A nanobody against a DUF1214 domain protein

A surface that mixes oily and charged side chains poses a double problem: a binder must cover the nonpolar groups closely without leaving polar ones stranded away from water. Such a site, built from helices, strands and loops, lies on a DUF1214 domain-containing protein from Sphingobium wenxiniae. All structures and effects described here come from computer modelling, with nothing measured.

Target sequence: MPLPGQLSVEINMLATAPNCIIPLPDTLNDKVQGDPDTRYFSGYFDLQPGEALRVDVAIPPCTYWMIQTLTHWLEIIPGANYNGATALLSGDGATFWISASDPGHPNWLDTRGRARGAIFFRTLGATATIRPTAQVVMLDRAA

Starting nanobody: QVQLQESGGGLVQPGGSLRLSCAASGTLDIFNTMGWYRQAPGKERELVASIFLTVFRAYAESVEGRFTISRDNVKNTLYLQMNSLKPEDTAMYYCRDITTGSWGQGTQVTVSS

The two are predicted to dock like this:
């Protein structure tokens, strides 16, 4: 496996702080040249040992959605993704856990030992505005 | 199935600029991460820049501020603008669809006085 490269400031330019997720600004959406019914959300995680980033999303009816984490080179991390068919839903949404250690909860986005990386979320055909939230938490060792 | 072909390499003096192009034979998925790698003689191939969703970019520290990766989804072409070139930038440069693992054939960049 290739060694991790250096984290570039440019992968964080849409979020002003680590451990948050923000919508892609309208000024950049046209540059993506994607489906106009798609909404994009991004951020980056920067976690201390024993921490997880808890992501809560209320998901209105939509044709498709997915969440994934990426390396600091914006590479796919195998298995670190969910969509409407693979995530465990609760109520009108889902909770995801970004961490290097098993959080003891469903919907683990396993960072494969990485403390830092990118977060990407998108929806196609969403019927309402989506606002993911993120919160750093300490993982309980009582597994 | 998508084939990648680089162009734009050449001989340039230190401080000069080159723009590399990578033409794809078909449509490149915007959700695939694309990258530029380089390999100097006797060294391992290294990733120097990557791009995701057209607007998210990452760079090796050695090229940050000097190189700019970009992508034109209409032309299915990946670019690397290389400014302030140094002798240590001399290498064969390859484009890659990192998501699928596909490589281009490479283009030589030589920075020499």
């Amino acid at each position: 496996m290739p060694l991790p490269g250096q984290l570039s400031v440019e992968i964080n330019m849409l979020a002003t702080a680590p451990n948050c997720i923000i919508p892609l600004p309208d000024t950049l959406n046209d540059k993506v040249q994607g489906d106009p019914d798609t909404r994009y959300f991004s951020g980056y995680f920067d976690l201390q040992p024993g921490e997880a980033l808890r992501v809560d999303v209320a998901i209105p009816p939509c044709t498709y959605w997915m969440i994934q984490t990426l390396t600091h080179w914006l590479e796919i991390i195998p298995g670190a993704n969910y969509n409407g068919a693979t995530a465990l839903l609760s109520g009108d949404g889902a909770t995801f856990w970004i961490s290097a250690s098993d959080p003891g909860h469903p919907n683990w986005l396993d960072t494969r030992g990485r403390a830092r990386g990118a977060i990407f979320f998108r929806t196609l055909g969403a019927t309402a505005t989506i606002r993911p939230t993120a919160q750093v938490v300490m993982l309980d060792r009582a597994a | 199935q998508v084939q990648l072909q680089e162009s734009g390499g050449g001989l340039v003096q230190p401080g000069g600029s080159l723009r590399l192009s990578c033409a794809a034979s078909g449509t490149l998925d915007i959700f695939n991460t694309m990258g530029w790698y380089r390999q100097a003689p006797g060294k391992e191939r290294e990733l120097v820049a990557s791009i995701f969703l057209t607007v998210f970019r990452a760079y090796a520290e050695s090229v940050e501020g000097r190189f700019t990766i970009s992508r034109d989804n209409v032309k299915n072409t990946l670019y690397l603008q290389m400014n302030s070139l140094k002798p240590e930038d001399t290498a064969m440069y390859y484009c890659r669809d990192i998501t699928t693992g596909s490589w281009g054939q490479g283009t030589q960049v030589t920075v020499s006085s």

Residues are numbered sequentially along each chain, without an antibody numbering scheme. Each step swaps binder residues in the template, the best design so far, and is judged against it.

The first swap, F31W, is in CDR1, where Phe31 rests against the target's Tyr40, Phe120 and Arg122. Predicted binding is improved, and the variant becomes the template. Trp31 keeps Phe120 and Arg122 but leaves Tyr40, while the binder's Ile30 and Tyr59 find new contacts. The broader ring may suit this pose, although the contacts give no single explanation.

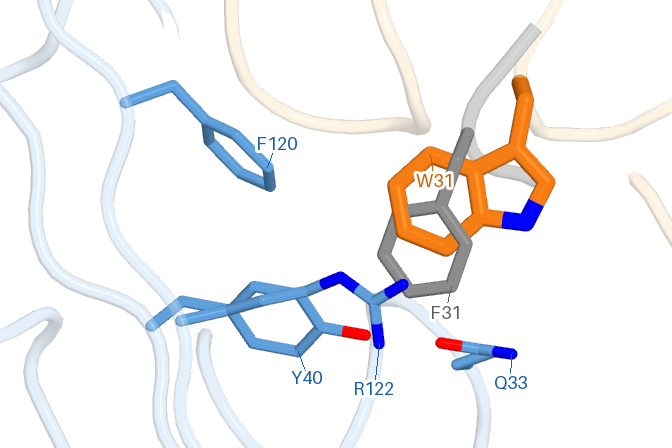
F31W beside target Tyr40, Phe120 and Arg122, with the old side chain gray, the new one orange and target residues blue. These views use one predicted model apiece and draw its polar contacts as dashes; some don't hold up in repeat predictions, and the text doesn't count them.

W31M replaces that ring, which lies on target Phe120 and Arg122, with a flexible chain. The result is a large predicted loss. Met31 reaches Met66 and keeps Phe120 but gives up Arg122, suggesting that a flat aromatic face matters here beyond mere hydrophobicity.

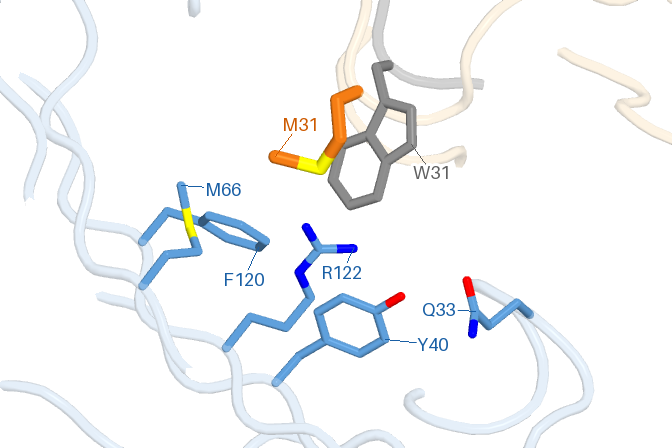
W31M with target Met66, Phe120 and Arg122.

In CDR2, F52I alters a residue touching target Leu70, Leu74 and Phe120. This is predicted to weaken binding. Ile52 retains those partners, but the binder's Trp31 loses Phe120, so in this setting the cost may be indirect.

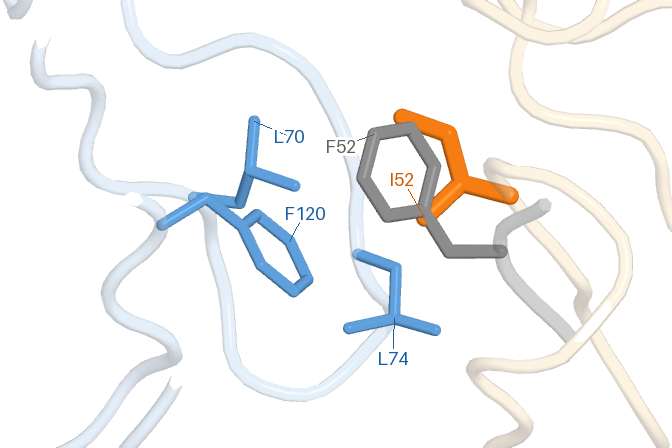
F52I among target Leu70, Leu74 and Phe120.

V55I adds a carbon to a CDR2 side chain that meets target Val32. Predicted affinity is lower. Ile55 also reaches Leu24 and Lys31, but the binder shifts and its Arg57 loses a backbone hydrogen bond to target Asn12. That disturbance may outweigh the added packing.

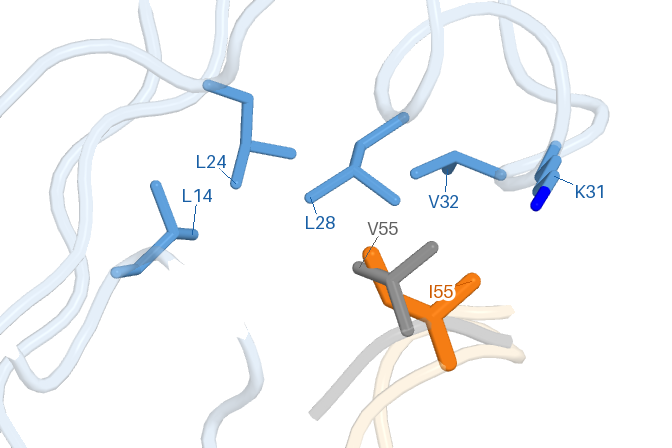
V55I near target Leu24, Lys31 and Val32.

L53V shortens a CDR2 residue that spans target Val32 and Phe120. The swap is expected to hurt. Val53 touches only Val32, probably lacking the reach to bridge both.

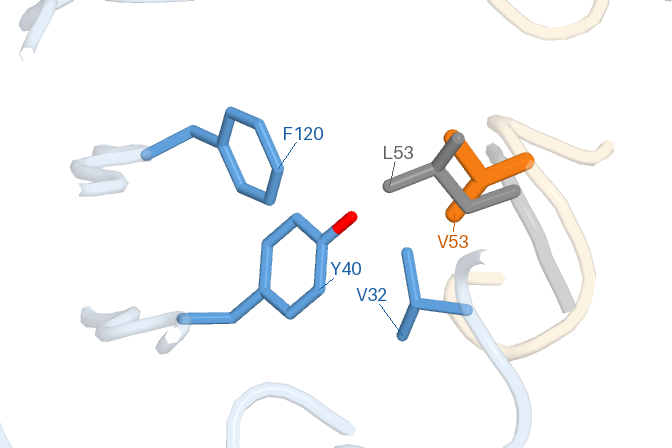
L53V with target Val32, Tyr40 and Phe120.

W31M/V55I changes both the ring on target Phe120 and Arg122 and the valine on target Val32. Predicted binding is greatly reduced. Met31 meets Met66 and Arg122, Ile55 stays on Val32, and a shift in pose breaks backbone hydrogen bonds to target Ser8, Glu10 and Asn12. Methionine alone carries a large predicted penalty, so it is the likelier cause.

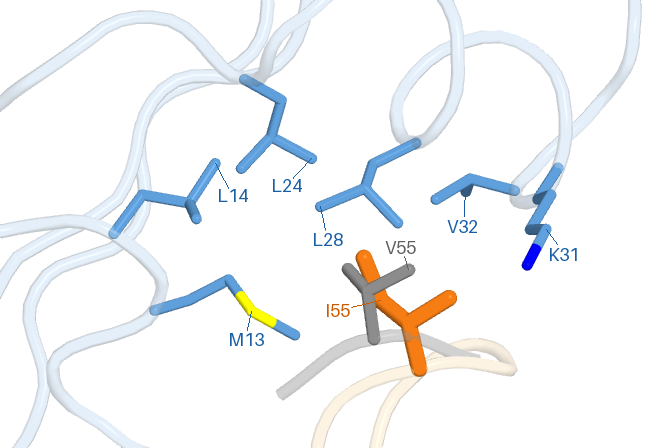
The V55I part of W31M/V55I, near target Leu28, Lys31 and Val32.

S50Y enlarges a CDR2 serine that sits against target Trp73 and hydrogen-bonds to its backbone. Predicted affinity is far lower, and the model cannot place the binder reliably. Tyrosine is plausibly too bulky for so close an approach.

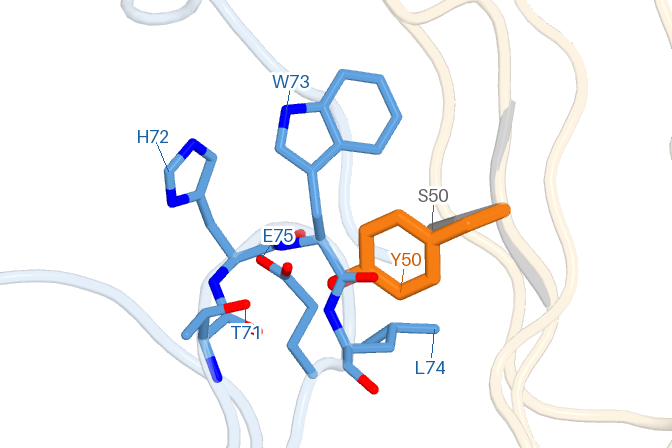
S50Y overlaid on the template's pose, beside target Trp73 and Leu74.

In CDR3, I98Q puts an amide in place of a hydrocarbon lying against target Glu75. A predicted gain follows, and this variant takes over as template. Gln98 still touches Glu75, and a polar group is presumably a better neighbor for a carboxylate. The pose also moves, bringing the binder's Asp29 into a salt bridge with target Arg122, so the benefit may arise partly at a distance.

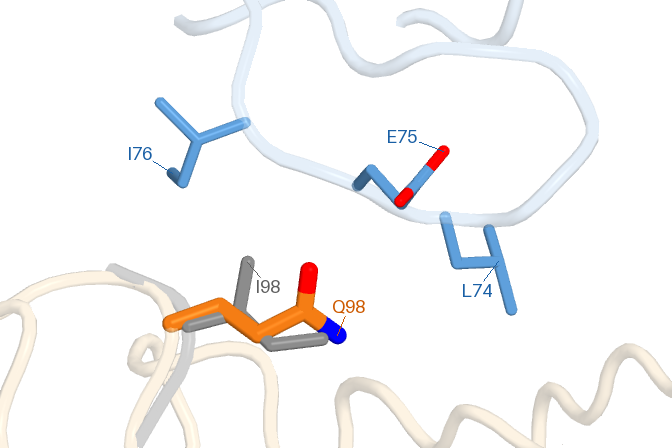
I98Q near target Glu75 and Ile76, with the old binder overlaid on the new pose.

F52I/V55I comes next, with Phe52 now on target Leu70 and Phe120, and Val55 on target Lys31 and Val32. The pair is predicted to strengthen binding, and both swaps enter the template. Ile52 contacts Leu74 and Phe120, Ile55 extends to Leu28, and the binder's Tyr37 gains a hydrogen bond to target Glu75. Each swap alone was a predicted loss earlier. The reversal could reflect cooperation between them or the pose adopted with Gln98, and neither can be credited separately.

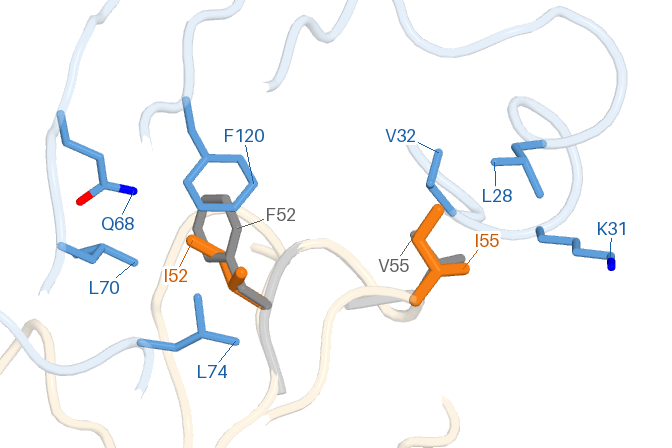
F52I/V55I with target Leu28, Lys31, Val32, Leu74 and Phe120.

D29S removes the CDR1 carboxylate paired with target Arg122. Predicted binding is sharply reduced. Ser29 only grazes the arginine, and the binder's Trp31 loses contact with target Ile67 and a backbone hydrogen bond to Gln68. The salt bridge may help position the whole loop.

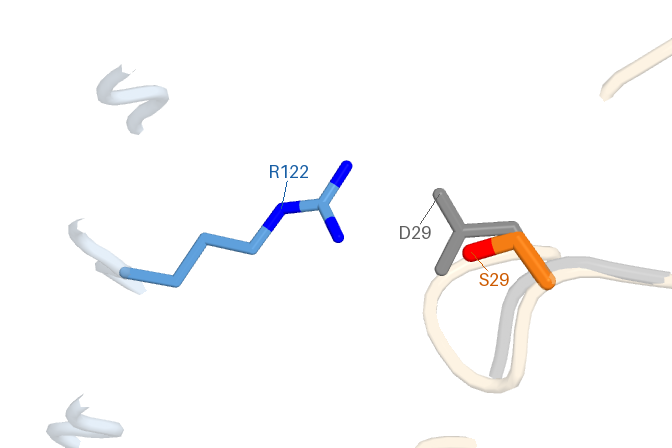
D29S beside target Arg122.

F56Y adds a hydroxyl to a CDR2 ring surrounded by target Ile11, Leu14, Leu24, Ser42 and Phe120. Predicted binding is essentially unchanged, so Phe56 stays. Tyr56 trades Ile11 for Met13 and hydrogen-bonds to Ser42, which perhaps only repays the cost of taking the hydroxyl out of water.

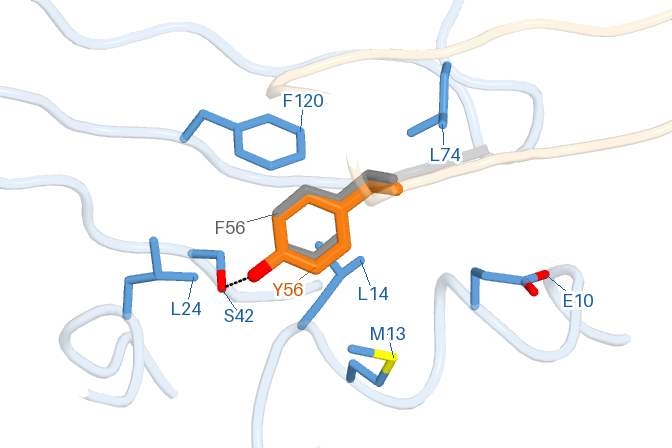
F56Y among target Met13, Leu14, Leu24, Ser42 and Phe120.

T33Y/F56Q alters that same ring together with CDR1's Thr33, which touches target Ile76 and hydrogen-bonds to the backbone of Leu74. The pair is expected to hurt badly, and no dependable pose emerges. Crowding by tyrosine, an amide in an oily pocket, or both could be responsible.

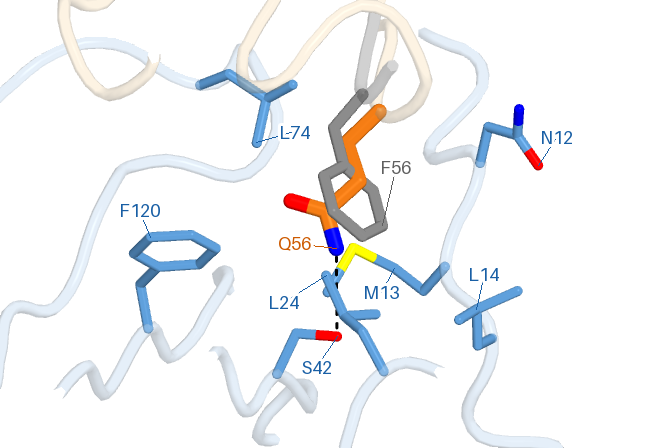
The F56Q part of T33Y/F56Q, with target Leu14, Leu24, Ser42 and Phe120.

Y59E places an acid where a CDR2 tyrosine leans on target Gln6. Predicted affinity holds about level, and the template stands. Glu59 merely brushes Gly5 and Gln6, while contacts elsewhere are both made and lost. This ring seems to contribute little.

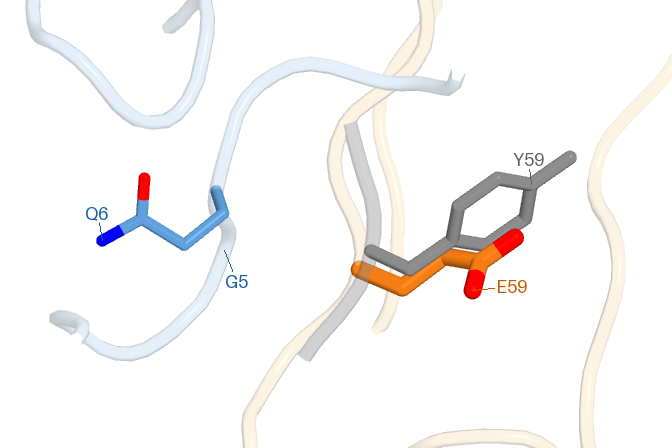
Y59E near target Gly5 and Gln6.

D29N replaces the aspartate paired with target Arg122 by a neutral residue of similar shape. The predicted loss is large. Asn29 finds no lasting partner, and the binder's Trp31 slips off target Ile67 and Gln68. Since both serine and asparagine fare poorly, the charge is probably what counts.

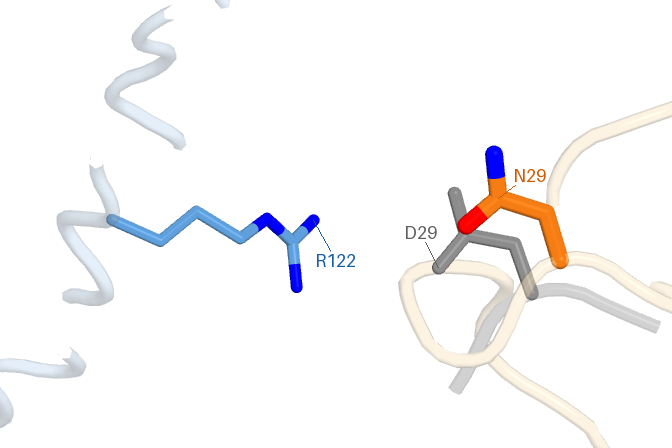
D29N beside target Arg122.

W31F restores the original ring where Trp31 now contacts target Met66, Ile67, Gln68, Phe120, Phe121 and Arg122. Predicted binding is about the same, and Trp31 is retained. Phe31 exchanges Ile67 for Tyr40 and keeps the backbone hydrogen bond to Gln68. Tryptophan's earlier advantage apparently depends on the setting, and here either aromatic serves.

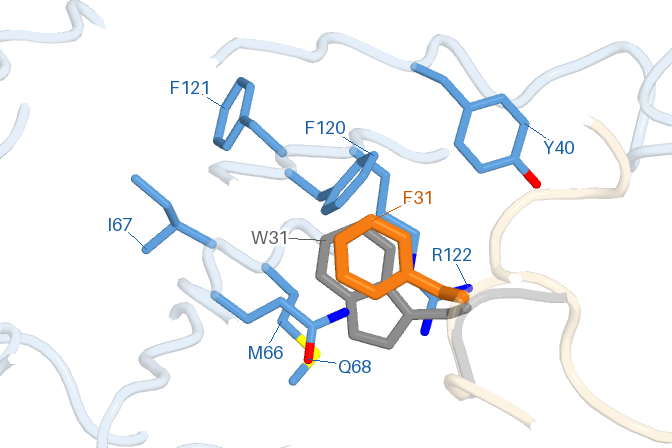
W31F among target Tyr40, Met66, Gln68, Phe120 and Arg122.

I30Y enlarges a CDR1 residue lying on target Val32 and Tyr40. The swap is predicted to weaken binding. Tyr30 leaves Tyr40 for Gly34, and the binder's Thr54 and Asn73 lose their hydrogen bonds to the backbone of target Val32. The ring probably nudges these neighbors out of place.

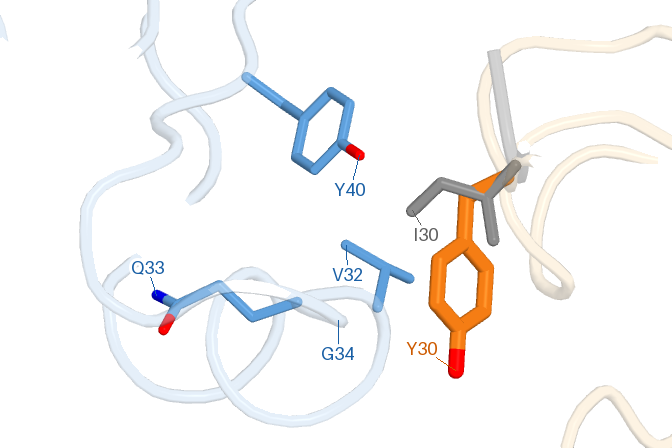
I30Y with target Val32, Gly34 and Tyr40.

The best design overall carries F31W/F52I/V55I/I98Q. Its interface is modelled with confidence, and its predicted binding is much improved over the start.

Final nanobody: QVQLQESGGGLVQPGGSLRLSCAASGTLDIWNTMGWYRQAPGKERELVASIILTIFRAYAESVEGRFTISRDNVKNTLYLQMNSLKPEDTAMYYCRDQTTGSWGQGTQVTVSS

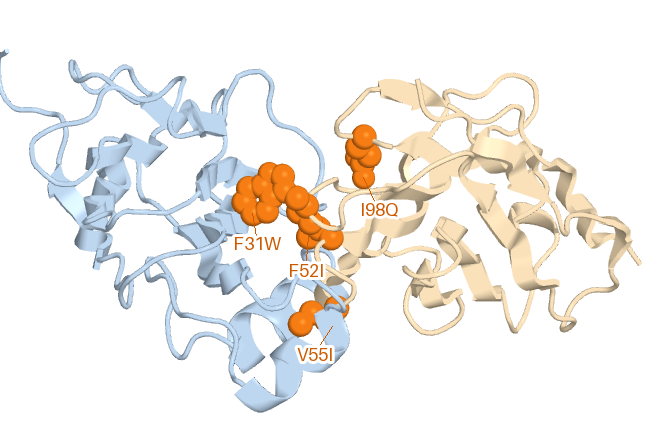
The final complex, with the target pale blue, the binder pale orange and side chains that differ from the start as orange spheres.

The predictions favor a binder that meets the target's Phe120 and Arg122 with an aromatic ring at position 31 and pairs that arginine with an acid at 29. Around this core they favor hydrophobic CDR2 side chains: leucine's reach at 53, Phe or Tyr at 56 against target Leu14 and Leu24, and isoleucines at 52 and 55, though these are supported only as a pair alongside Gln98. Glutamine is preferred to isoleucine at 98, beside target Glu75, while position 59 appears tolerant. The models argue against neutralizing Asp29, putting methionine at 31, shortening Leu53, or introducing a bulky ring at 30 or 50, where close backbone hydrogen bonds to the target seem to leave little room.